# Designing a minibinder against a DUF488 family protein

The target is a DUF488 family protein from a Gammaproteobacteria bacterium.

Target sequence: MPIRCTKHVYAPPEADDGCRIIVMRRYPRGVAKWRAHGFLPELAPTLPLVHWYHEQKNAIEAQWHNADPERFGTEIARFWRVYSRRYLSEMRRQRPLIEWLSALERDFGLTLTLLCACHDHRLCHRSLLADLIAESPARRPRR

Starting minibinder: MNFSGLSKKDRKKAEELENILEIFETMKKSIKEFIKKTDDKDMKENLKEHLKDVEESIKYYEKRLKEVLQ

All structures and binding effects here are computed, and none has been tested by experiment.

## Along helix 1

The first design makes M27N/F34L. The binder's Met27 lies against the target's Cys19, His37, Trp100 and Leu104, while its Phe34 meets Glu99, Trp100 and Ala103. The mutations are predicted to severely compromise affinity, and no reliable bound arrangement emerges. A short, polar asparagine probably suits this greasy patch poorly, though losing the ring at 34 could also matter.

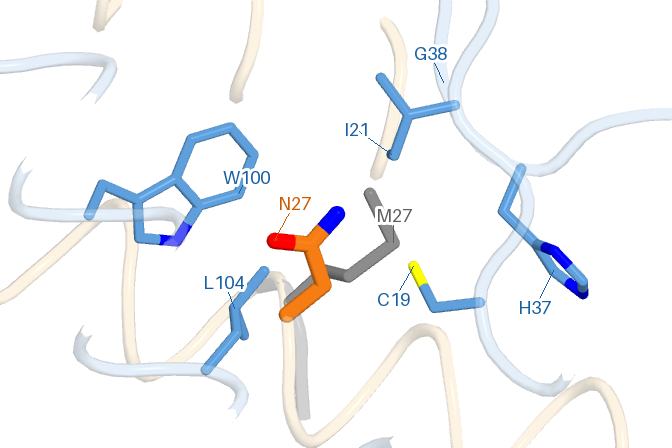
M27N laid onto the earlier pose near target Cys19, His37, Trp100 and Leu104, with the old side chain gray, the new one orange and target residues blue. Only one of the repeated predictions is pictured each time, with dashes for its possible hydrogen bonds; a bond that most other predictions lack is treated as absent in the text.

Next comes I23F/F24L. Both original residues touch the target's His37, and Ile23 also reaches its Cys19. This is likely a major setback against the starting design, still the incumbent. Phe23 trades Cys19 for the target's Gly18 and Leu110, and Leu24 only grazes His37. The bulky ring may fit less snugly than isoleucine.

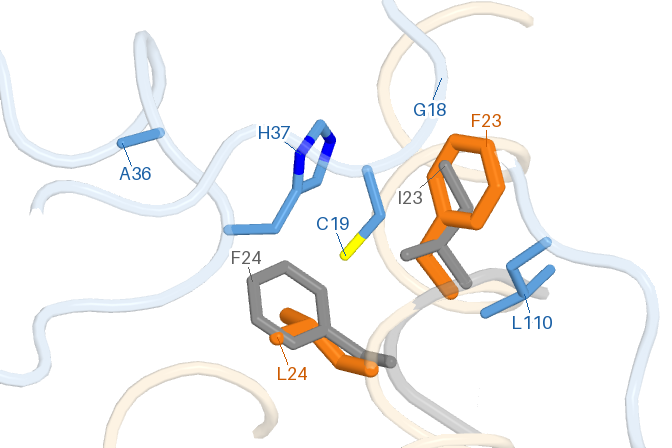
I23F/F24L beside target Gly18, Cys19, His37 and Leu110.

M1Q/K37G changes two binder residues with no lasting hold on the target. The variant shows essentially unchanged predicted binding. Neither replacement engages the target either, and the incumbent stays.

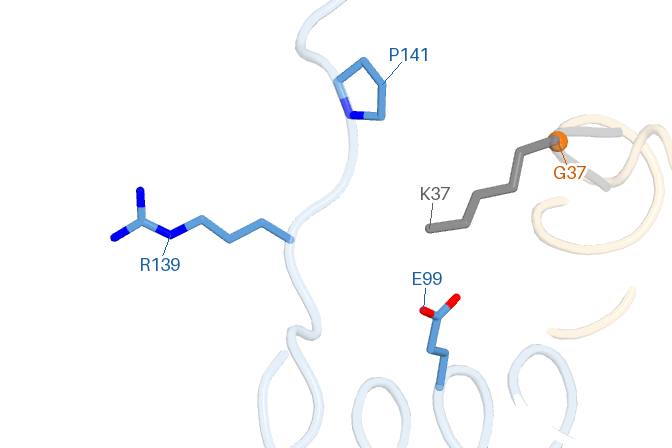
K37G near target Glu99, Arg139 and Pro141.

In S30F/T38E/M43I, the outgoing Ser30 hydrogen-bonds to the target's Trp100 and touches its Phe108. The binder's Met43 rests on target Pro96, which Thr38 just brushes. The mutations sharply reduce predicted affinity, leaving no dependable pose. Phenylalanine cannot make serine's hydrogen bond and may crowd the site, but the three effects cannot be separated.

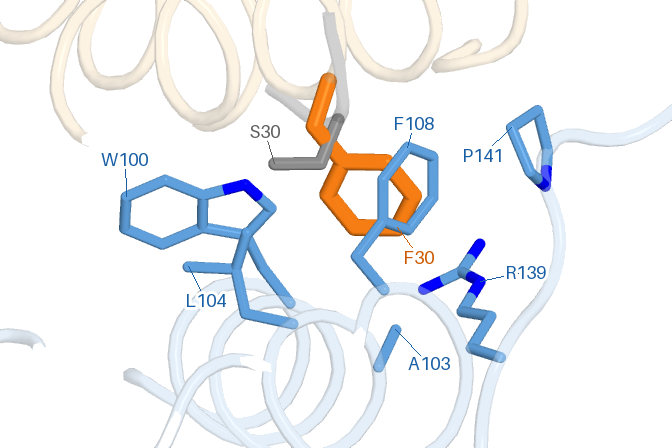
S30F among target Trp100, Ala103, Leu104 and Phe108.

F24M/M27E/K29S replaces Met27 along with Phe24 and Lys29, which touch the target's His37 and Phe108 respectively. It is likely a large step backward, and the binder finds no convincing placement. Burying a glutamate's charge in methionine's hydrophobic site is a plausible cause.

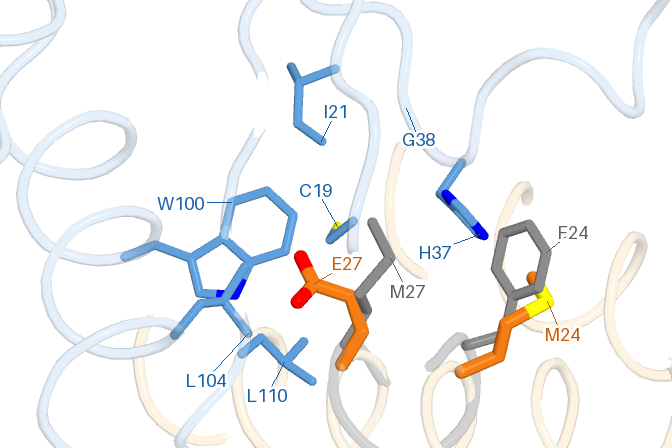
M27E and F24M laid onto the earlier pose near target Cys19, His37, Trp100 and Leu104.

F24L/I31Q alters the binder residues that lean on target His37 and Trp100, respectively. The variant shows about the same modeled binding and is not adopted. Leu24 and Gln31 each keep the old partner. Since leucine is tolerated here, suspicion for the I23F/F24L result shifts toward Phe23.

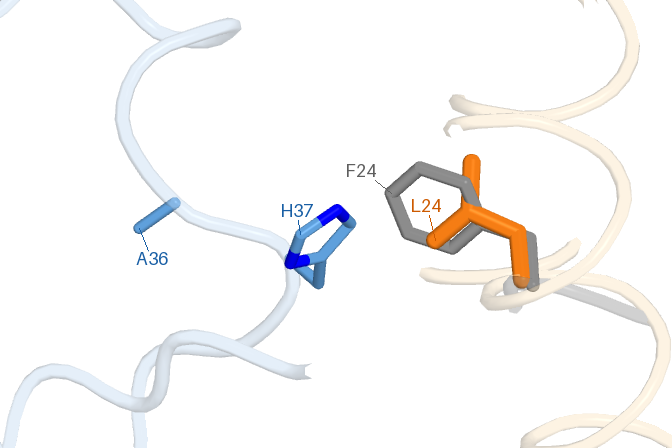
F24L beside target Ala36 and His37.

## The faces around target Glu42 and His37

K37L/N46E changes the binder's unengaged Lys37 and its Asn46, which hydrogen-bonds to the target's Glu42. The mutations are expected to compromise affinity. Leu37 picks up target Pro141, but Glu46 puts a negative charge beside Glu42. Exchanging a hydrogen bond for repulsion is the likeliest explanation.

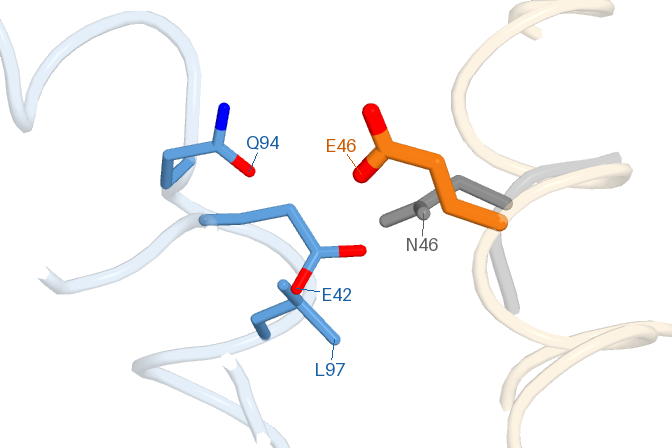
N46E near target Glu42, Gln94 and Leu97.

M27N/S30L/F34I replaces three binder residues that all contact the target's Trp100. This is likely a severe setback, with no trustworthy complex. The design gives up methionine's reach, serine's hydrogen bond and an aromatic ring together, and any of these losses could be responsible.

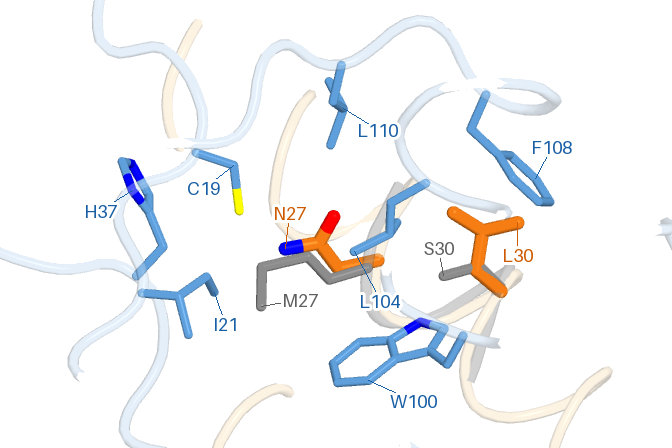
M27N and S30L laid onto the earlier pose near target His37, Trp100, Leu104 and Phe108.

I23F/F24V returns to the binder pair flanking the target's His37. The variant shows poorer predicted binding. Phe23 again exchanges target Cys19 for Gly18 and Leu110, while Val24 loses steady contact. Both designs with Phe23 fall behind, although the contacts do not explain why this one suffers less.

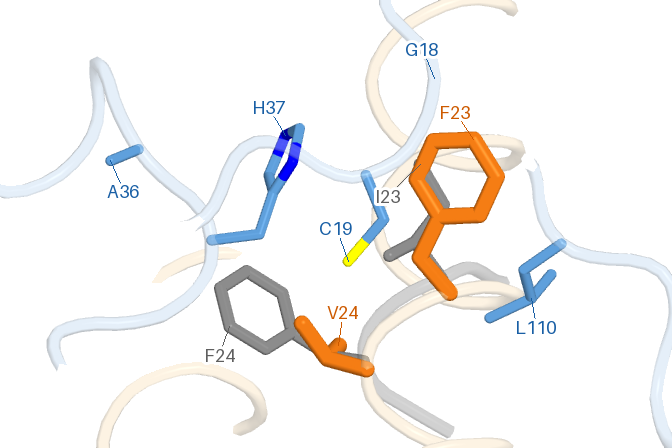
I23F/F24V beside target Gly18, Cys19, His37 and Leu110.

M27I/S30K/K37W changes two of the binder's contacts with target Trp100, plus the idle Lys37. The mutations are predicted to cut affinity heavily, and the binder adopts a different pose. Ile27 retains only Trp100, Lys30 forms a salt bridge with target Glu42, and the binder's Trp37 settles against the target's Tyr27, Lys33 and loop residues 36 to 39. These new contacts apparently fail to make up for the original fit.

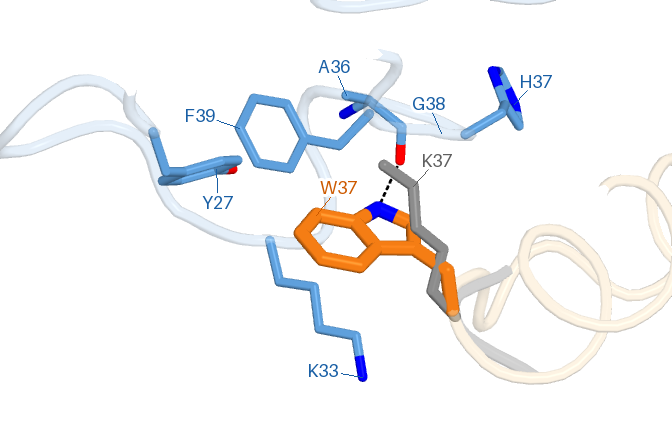
K37W near target Tyr27, Lys33, His37 and Phe39, with the old binder laid onto the new pose.

## Helix 2 and its neighbors

K37G/H50N pairs a mutation at the free Lys37 with one at His50, which touches the target's Leu40 and hydrogen-bonds to its Glu42. This is likely an improvement, and it becomes the incumbent. Asn50 hydrogen-bonds to the backbone of target Phe39, while Gly37 only skims Arg139. Elsewhere, the binder's Ile23 gains Gly18, Phe24 gains Ala36, and Phe34 moves from Glu99 and Ala103 toward Pro96.

K37G made little difference alongside M1Q, which points to H50N without proving it. The smaller amide may let the helices seat more closely.

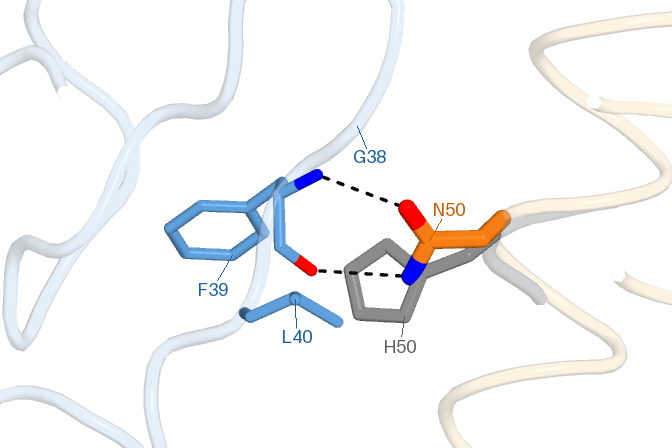
H50N beside target Gly38, Phe39 and Leu40, with the old binder laid onto the new pose.

On that background comes I31M/L47N/S57L. The binder's Ile31 and Leu47 both touch target Trp100, and Ser57 sits against target Trp34. The variant shows far poorer predicted binding, with no settled pose. Asparagine may weaken the hydrophobic cover on Trp100, or leucine may be too large beside Trp34.

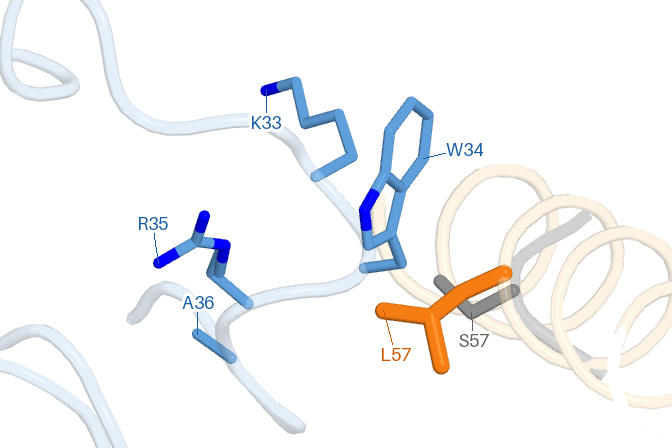
S57L laid onto the earlier pose near target Lys33, Trp34, Arg35 and Ala36.

F24L/I31V/Y60V shrinks three side chains. In the incumbent, Phe24 spans target Trp34, Ala36 and His37, Ile31 meets Trp100, and Tyr60 lies against Trp34. The mutations are expected to badly compromise affinity, and the model cannot place the binder with confidence. Leu24 was tolerated in the starting design, so the valines may be responsible, or Phe24 may matter more now that it reaches further.

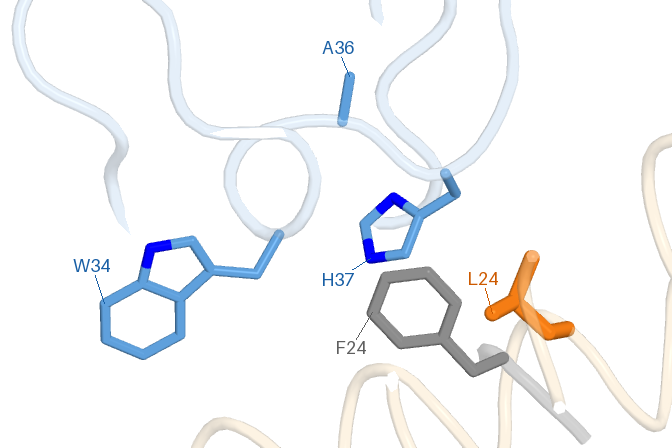
F24L near target Trp34, Ala36 and His37.

F24I/Y61L removes two binder rings that touch the target's Trp34, with Tyr61 also hydrogen-bonding to its backbone. This is likely a major setback, again without a reliable complex. Together with the previous design, it suggests that this tryptophan prefers broad aromatic partners.

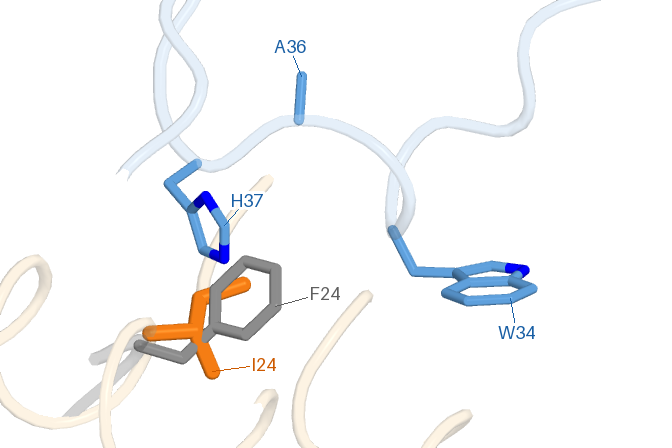
F24I near target Trp34, Ala36 and His37.

## The rims around target His37 and Trp100

In I20Q/F34Y/M43F, the outgoing Ile20 scarcely reaches the target's His37. Phe34 contacts target Pro96, Leu97, Trp100 and Arg139, and Met43 touches Leu97. The variant shows better predicted binding and takes over as incumbent.

Gln20 hydrogen-bonds to His37. Tyr34 lies against target Trp100, Ala103 and Pro141 and hydrogen-bonds to the backbone of Arg139, while Phe43 covers Pro96, Leu97 and Trp100. Fuller packing and new polar anchors plausibly outweigh one drawback, the approach of the binder's Lys29 to the like-charged target Arg140. No single mutation can claim the gain.

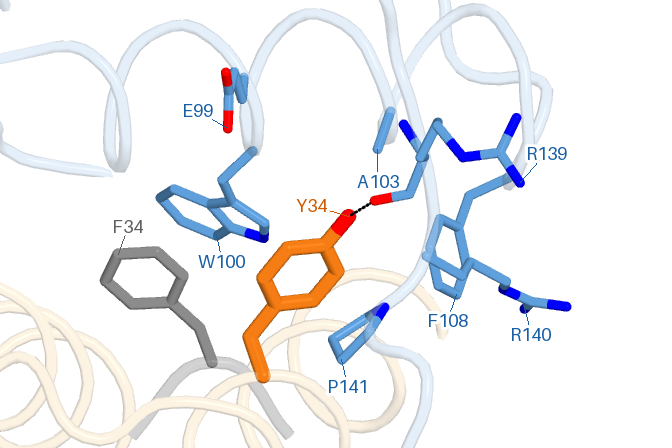
F34Y among target Trp100, Ala103, Arg139 and Pro141.

N19Q/I31Q changes the binder's Asn19, which has no stable partner, and Ile31, which touches target Trp100. The mutations are predicted to spare affinity, so the incumbent stands. Gln19 hydrogen-bonds to the backbone of target Ala15, and Gln31 again keeps Trp100. The binder's Asn46 loses its hydrogen bond to Glu42, which may offset the new one.

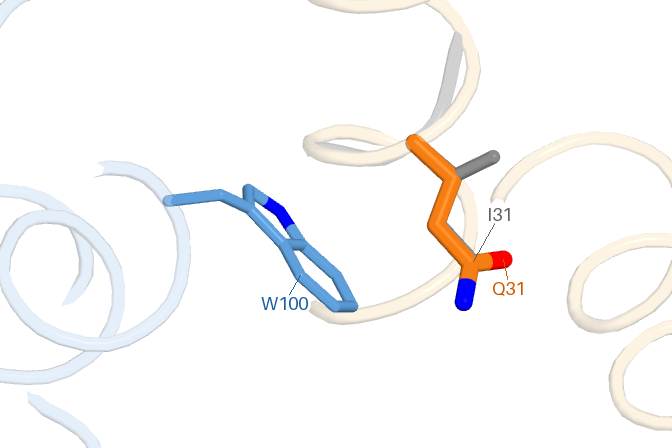
I31Q beside target Trp100.

## What this target wants

The best design overall carries I20Q/F34Y/K37G/M43F/H50N. It has a confidently modeled interface and is predicted to bind better than the start.

Final sequence: MNFSGLSKKDRKKAEELENQLEIFETMKKSIKEYIKGTDDKDFKENLKENLKDVEESIKYYEKRLKEVLQ

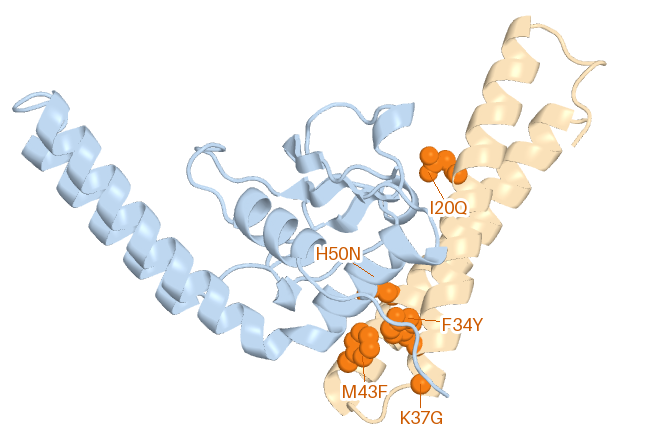
The final complex, with the target pale blue, the binder pale orange and side chains that differ from the start as orange spheres.

The predictions favor hydrophobic cover around the target's Trp100, supplied by binder Met27, Tyr34, Phe43 and Leu47, with a small hydrogen-bonding serine at 30. Position 31 accepts isoleucine or glutamine. Near the target's His37 and Trp34, they favor Ile23 and aromatic rings at 24, 60 and 61.

At the edges, the favored design uses neutral hydrogen-bonding side chains: Gln20 to target His37, Asn46 to Glu42, and Asn50 to the Phe39 backbone. The binder's Glu33 and Asp53 form salt bridges with target Arg140 and Lys33, though neither was varied.

The predictions discourage polar or charged residues at binder position 27, bulk at 23 or 30, a negative charge at 46, and stripping the rings from around target Trp34. Because every design combines mutations, these preferences remain inferences.